# Fitting a nanobody to a DeoR-like sensor domain

This site poses a mixed chemical problem: its strands present nonpolar side chains beside arginines and an aspartate, so a binder must cover greasy surface while accommodating charge. The target is a DeoR-like transcriptional repressor C-terminal sensor domain-containing protein, and the binder is a 113-residue nanobody. Every structure and binding effect described here is computed, not measured.

Target sequence: MGPVADQAIAALHFDLLFLGVHGISVEAGLSTPNLAEAETNRRLVQSARRVVVVADHTKWGTVGLSSFASLGQVDTLVTDSGLPQEARAEVSEHLRRLVVAGEPAEL

Starting nanobody: EVQLVESGGGVVQPGGSLRLSCVASRIDVGMSVMAWYRQTPGNQRDWLATIVTEAHIFYADSVKGRFTVSRDNAKNTVYLQMNSLRPEDTALYYCRDLLDEYWGQGTLVTVSS

Predicted starting complex, target first:
């Protein structure tokens, strides 16, 4: 269902984009091992006002074949509590907002 | 103004099930990151589950396999299906919009004989 899935993604609102990624790092930004996916994601990111990236902690430091966006283009990264504190500190220097699913809410 | 209204809480025996609902207004649950939390007196609110998309759902280890989060975009509602309930699941349950930091008022779940 590649072409149909691509059409569904293209129909998303340009105000907010949810994007799963294969790799995320400071130097390579967002990346994927799939060149066609990278081109599609690049166009979507360029058209969206807010980009929310979803990636579990194992994607941090992973670099795919092709980069398609910098971390500066990401409004929010949603990740899990497996991301170590030092990595969280590094991520926060380059992202507008980090949401760690699995943390208690502050009082 | 944004409102999140939880419902479906009540009293249930251990081993029972409940389904909580969180109905949103002035936001689109399908275009947000929605989460469920619970709180016992004197404690911070514990995270239970987060739904980003139907393909990206996260659960706390304490509830994984017993609780399922879902949403119905046509009804602008997020659900928490709670199965195999235990006395330690007794708490006030909150729905939260993580992107814009809104909370519901909570719905009480009591698991007791």
């Amino acid at each position: 269902m590649g072409p149909v899935a691509d059409q569904a993604i293209a129909a998303l609102h340009f105000d907010l984009l949810f994007l799963g990624v294969h790799g995320i790092s400071v130097e390579a930004g967002l990346s994927t091992p799939n060149l066609a996916e990278a081109e599609t994601n690049r166009r979507l990111v360029q058209s969206a006002r807010r980009v929310v990236v979803v990636a579990d902690h194992t994607k941090w430091g992973t670099v795919g074949l092709s980069s398609f966006a910098s971390l500066g283009q990401v409004d929010t990264l949603v990740t899990d509590s497996g991301l170590p504190q030092e990595a969280r500190a590094e991520v926060s220097e380059h992202l507008r907002r980090l949401v760690v699913a699995g943390e208690p809410a502050e009082l | 103004e944004v409102q999140l209204v939880e419902s479906g809480g009540g009293v249930v025996q251990p081993g029972g099930s409940l389904r909580l609902s969180c109905v949103a207004s002035r936001i689109d649950v399908g275009m947000s990151v929605m989460a469920w939390y619970r709180q016992t007196p004197g404690n911070q609110r514990d995270w239970l589950a987060t739904i980003v998309t139907e393909a990206h759902i996260f659960y706390a280890d304490s509830v994984k396999g017993r609780f399922t989060v879902s949403r119905d975009n046509a009804k602008n509602t997020v659900y928490l299906q709670m199965n195999s309930l235990r006395p330690e699941d007794t708490a006030l349950y909150y729905c939260r919009d993580l992107l814009d930091e809104y909370w519901g008022q909570g719905t009480l779940v009591t698991v007791s004989s």

Numbering runs sequentially along each chain, with no antibody scheme. Target residues are always labelled as such; all others are the binder's. Each round modifies the parent sequence, meaning the best design so far.

## Round 1: V33P and F58Q

V33 in CDR1 grazes target F18 and V78, while F58 in CDR2 rests on target V54, D80 and A101. The prediction is that V33P with F58Q may render the binder far less potent at binding than the parent sequence. No reliable pose emerges. Proline could distort the loop, or glutamine could be a poor substitute for a packed ring.

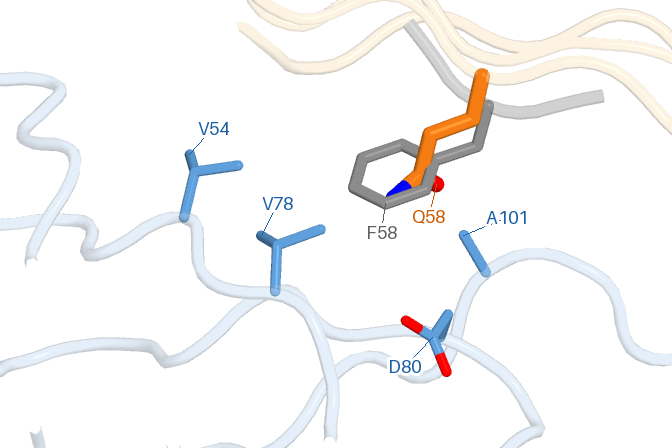
F58Q beside target V54, V78, D80 and A101, with the old side chain gray, the new one orange and target residues blue. Each close-up shows one of several predicted models, with close polar atoms joined by dashes; only those that persist from model to model count as bonds in the text.

## Round 2: V52I and L99I

V52 in CDR2 contacts target F18, V54 and V78, and L99 in CDR3 makes a backbone hydrogen bond to target R97. Introduced together, V52I and L99I are a predicted setback for binding. I99 keeps the hydrogen bond, but I52 loses target V78, T53 leaves target F18, and F58 leaves target A101. The extra carbon at 52 may nudge CDR2 outward, though neither replacement is tested alone.

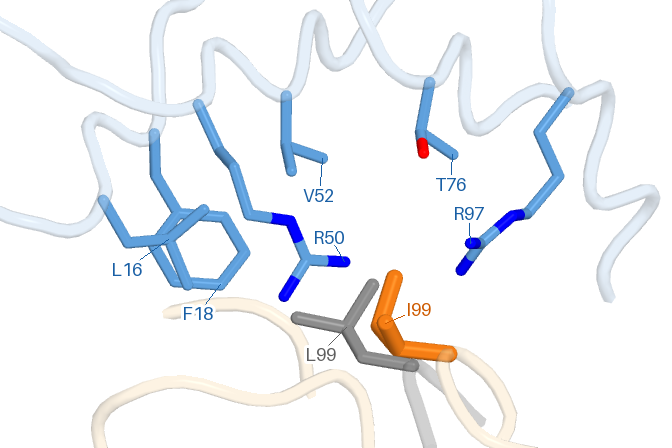
L99I among target L16, F18, R50, V52 and R97.

## Round 3: F58W

F58 lies against target V54, D80 and A101. Per the model, F58W probably enhances recognition of the target, and it enters the parent sequence. W58 covers target V54, V78 and A101, and V33 settles onto target V78, although W47 loses target A101. The broader indole ring likely covers this nonpolar patch more fully.

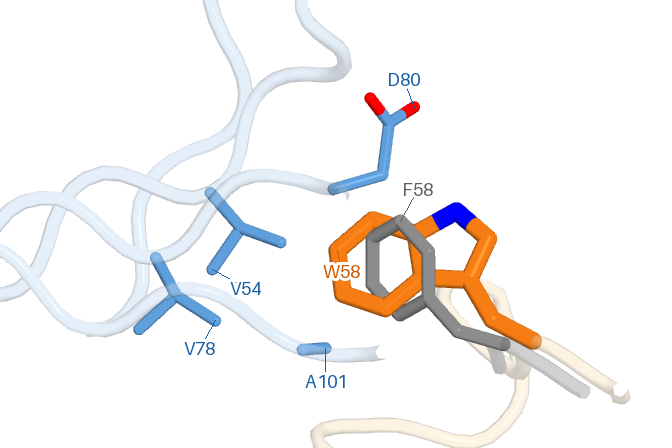
F58W with target V54, V78, D80 and A101.

## Round 4: T50V and W58L

T50 in CDR2 touches target A101, and W58 spans target V54, V78 and A101. The T50V and W58L variant is expected to be much less able to bind than the parent sequence. It cannot be placed on the target with confidence. Leucine may be too small to stand in for the indole, and losing the threonine hydroxyl could also matter.

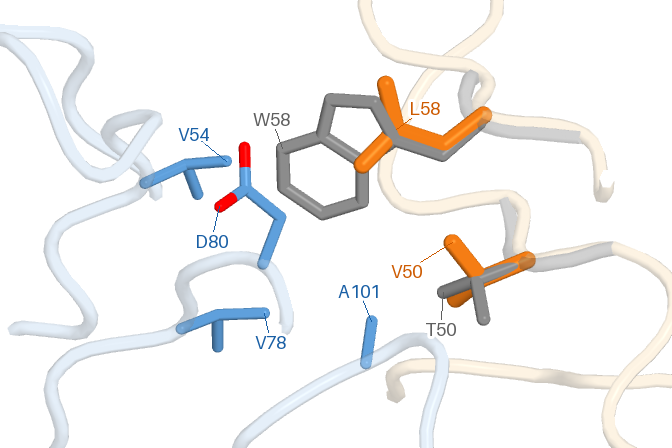
W58L and T50V, overlaid on the earlier design's pose, near target V54, V78, D80 and A101.

## Round 5: W58I and D100E

W58 covers the patch around target V54, while D100 in CDR3 only brushes target R97. In silico, W58I with D100E should sharply lower affinity. E100 forms a salt bridge with target R50, but I58 scarcely reaches target A101, and V33 and T50 lose their packing. Removing the ring plausibly costs more than the charge pair returns.

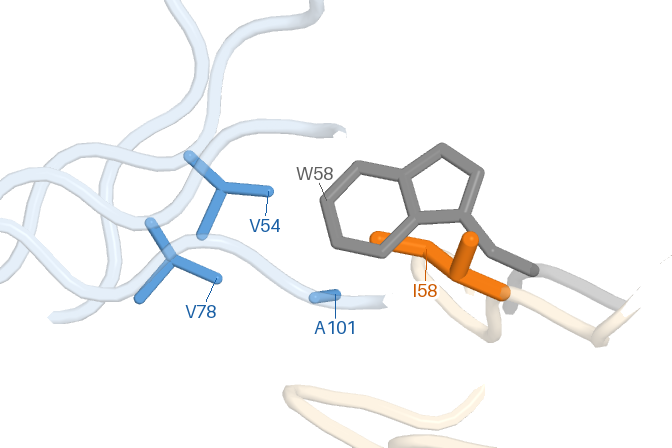
W58I beside target V54, V78 and A101.

## Round 6: V52P and L99D

V52 sits on target F18 and V54, and L99 has its backbone hydrogen bond to target R97. Applied to the parent sequence, V52P and L99D are predicted to be strongly detrimental to binding. With no dependable pose, the cause is conjecture: proline removes a backbone amide hydrogen, and aspartate may bring charge too near nonpolar surface.

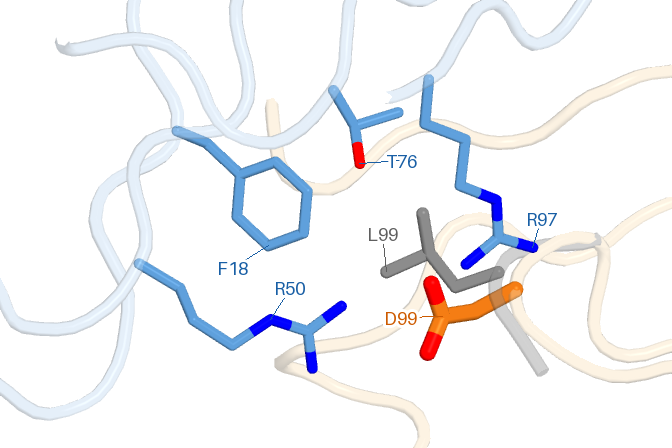
L99D, superimposed on the earlier design's pose, near target F18, R50, T76 and R97.

## Round 7: T53S and L99F

T53 in CDR2 now has no stable target contact, and L99 bonds through the backbone to target R97. As modelled, T53S with L99F may leave the binder about as potent as the parent sequence, which is retained. S53 stays unengaged. F99 leans on target V52, R97 and V99, while V33 loses target V78, so the gain and loss perhaps cancel.

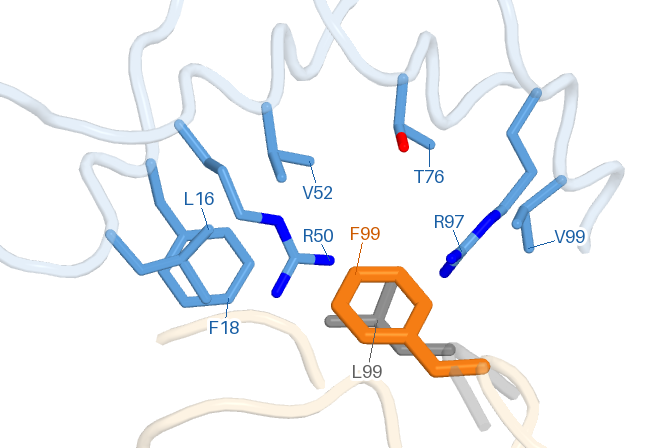
L99F among target L16, F18, R50, V52, R97 and V99.

## Round 8: T50S and L98W

T50 meets target A101, and L98 in CDR3 meets target V99. Together, T50S and L98W are a major computed setback for binding. No trustworthy pose results. Serine removes a methyl group and tryptophan adds a bulky ring, and either might upset the fit.

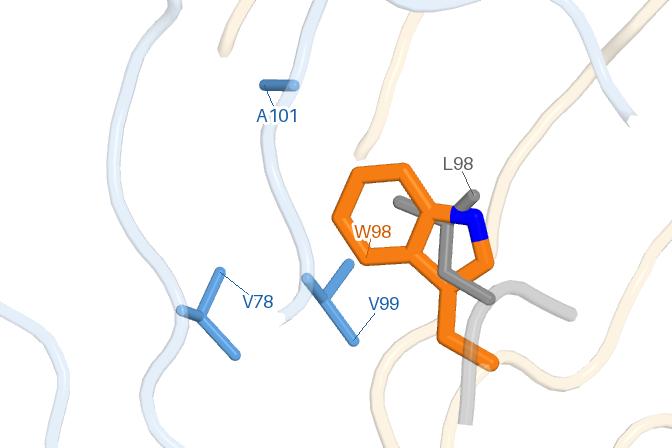
L98W near target V78, V99 and A101.

## Round 9: V52D and R96F

V52 rests on target F18 and V54, while R96 in CDR3 skims target A105. According to the model, V52D with R96F probably impairs recognition severely. The binding geometry is unresolved. Burying a carboxylate against nonpolar side chains is a likely penalty, though R96F may contribute.

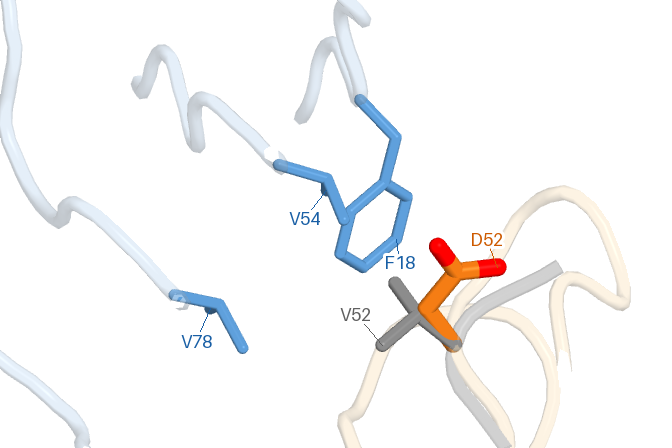
V52D, placed on the earlier design's pose, beside target F18, V54 and V78.

## Round 10: L98W

L98, which contacts target V99, is now replaced on its own. The L98W variant is predicted to leave the binder far less able to bind. W98 keeps that contact and adds a backbone hydrogen bond to target R97, but V33 loses target V78 and T50 loses target A101. The rigid ring may shift the binder's seating, and it could suffice to explain round 8.

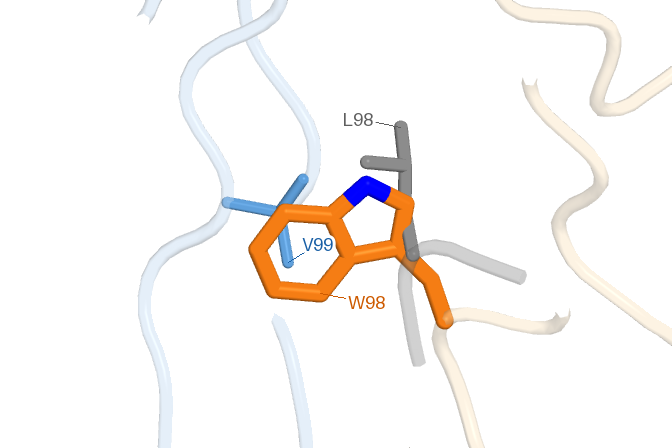
L98W beside target V99.

## Round 11: D100Q and E101W

In CDR3, D100 lightly touches target R97, and E101 has no persistent partner. In silico, D100Q with E101W should lower affinity. Neither new side chain engages the target, and W47 regains target A101, so the contacts do not explain the decline. Removing negative charge near the target's arginines is one possibility.

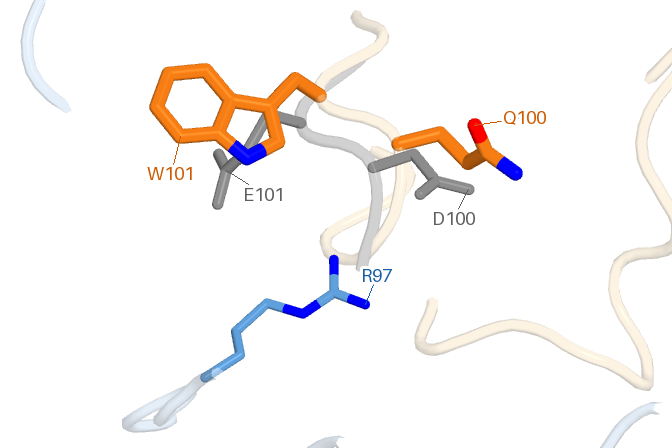
E101W and D100Q with target R97.

## Round 12: L98R and D100E

L98 lies on target V99, and D100 sits at the fringe of target R97. Applied together, L98R and D100E are predicted to benefit binding, and both join the parent sequence.

R98 still contacts target V99, makes a backbone hydrogen bond to target R97, and hydrogen-bonds to the backbone of target V100. E100 forms a salt bridge with target R50, while M31 gains target F18 and W47 gains target A101. Arginine's flexible stem may pack as leucine does, and glutamate reaches farther than aspartate, but their contributions cannot be separated.

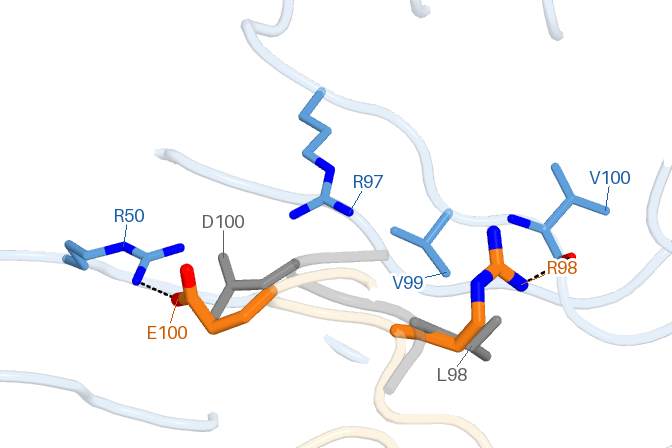
L98R and D100E with target R50, R97, V99 and V100.

## Round 13: A55R

A55 in CDR2 makes no lasting target contact. By prediction, A55R may leave binding potency about equal to that of the parent sequence, which stands. R55 finds no partner either, and presumably faces solvent.

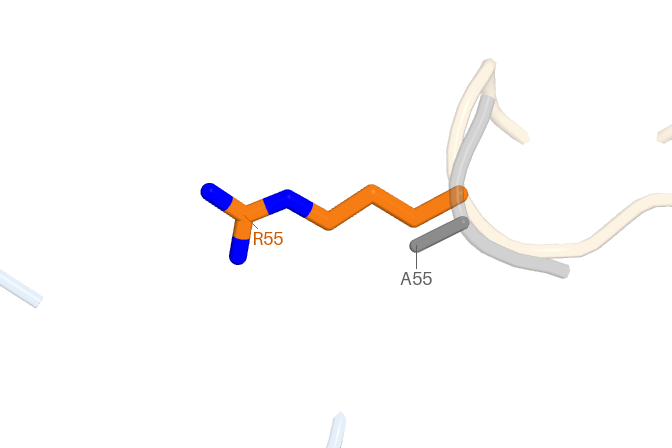
A55R, with no target residue near enough to draw.

## Round 14: R98W

R98 contacts target V99 and has hydrogen bonds to target R97 and V100. Introduced here, R98W is a large predicted setback for binding. W98 retains only the packing on target V99, and T50 loses target A101, although W58 gains contact with target V54. As in round 10, a broad ring seems to fit worse than a flexible chain.

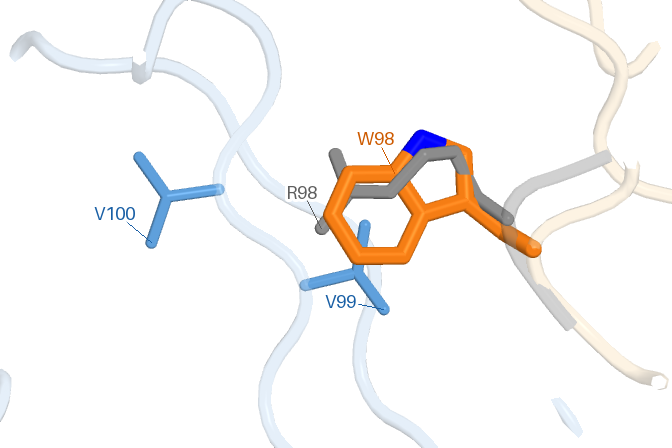
R98W beside target V99 and V100.

## Round 15: M31F and V33I

In CDR1, M31 touches target L16 and F18, and V33 touches target V78. Per the model, M31F with V33I probably enhances recognition, and both are carried forward.

F31 lies against target A11, H13 and F18, and I33 keeps target V78. W58 gains target V54, L99 trades target F18 and V52 for target R50, and R98 loses its bond to target V100. Larger nonpolar side chains may fill this part of the interface better, though the credit belongs to the pair.

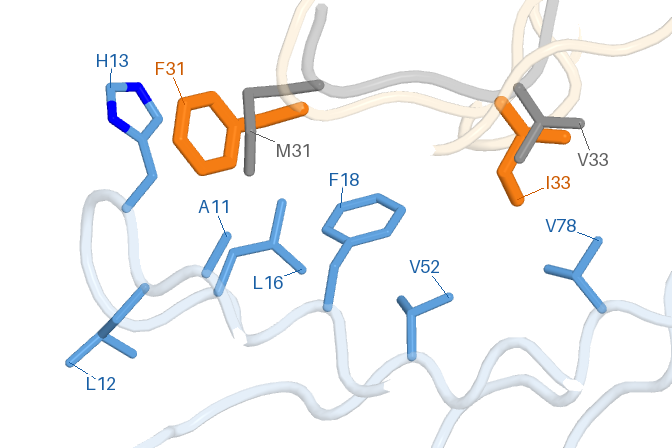
M31F and V33I among target A11, H13, L16, F18 and V78.

## Round 16: A55V

A55 now just reaches target I9. The A55V variant is expected to be about as able to bind as the parent sequence, and it is not kept. V55 has no steady contact, while W58 moves from target V54 and V78 to target T79. Position 55 again appears peripheral.

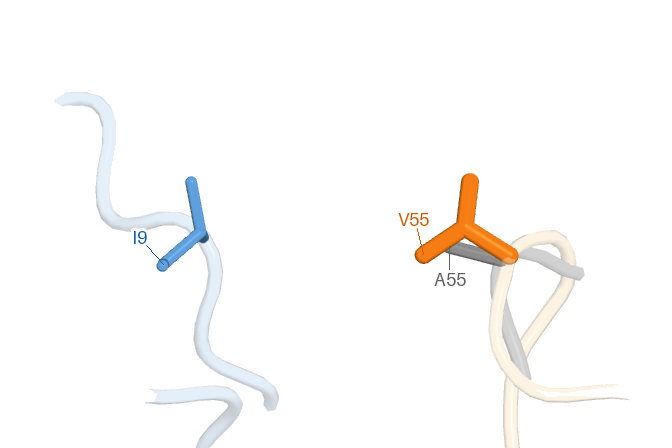
A55V near target I9.

## The resulting design

The best design overall carries M31F, V33I, F58W, L98R and D100E. It is predicted to bind far better than the starting nanobody, and its interface is modelled with confidence.

Final sequence: EVQLVESGGGVVQPGGSLRLSCVASRIDVGFSIMAWYRQTPGNQRDWLATIVTEAHIWYADSVKGRFTVSRDNAKNTVYLQMNSLRPEDTALYYCRDRLEEYWGQGTLVTVSS

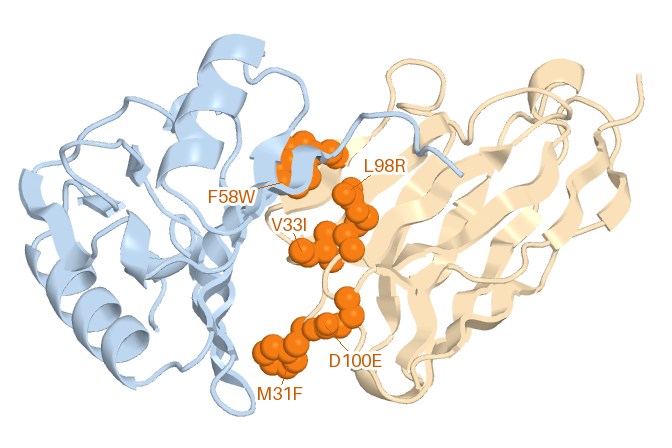
The whole final complex, with the target pale blue, the binder pale orange and side chains that differ from the start as orange spheres.

## What this target wants from a binder

The predictions favor broad nonpolar cover over the target's strands. The clearest case is an aromatic ring at 58, preferably tryptophan, over target V54, V78 and A101. Phenylalanine at 31 and isoleucine at 33 are favored as a pair, alongside valine at 52 against target F18 and V54 and threonine at 50 against target A101.

In CDR3, they favor a flexible chain at 98 over target V99, with acidic residues facing the target's arginines. In the final model, E100 pairs with target R50 and E101 with target R97, which may offset the like charge of nearby R98. Framework residues Y37, Q44, R45, W47 and W103 hold the target's C-terminal loop, but they are never varied.

The predictions argue against tryptophan at 98. On the weaker evidence of paired replacements, they also disfavor a nonaromatic residue at 58, proline at 33 or 52, aspartate at 52, and removal of the acids at 100 and 101. Position 55 tolerates both replacements tried, with no predicted gain.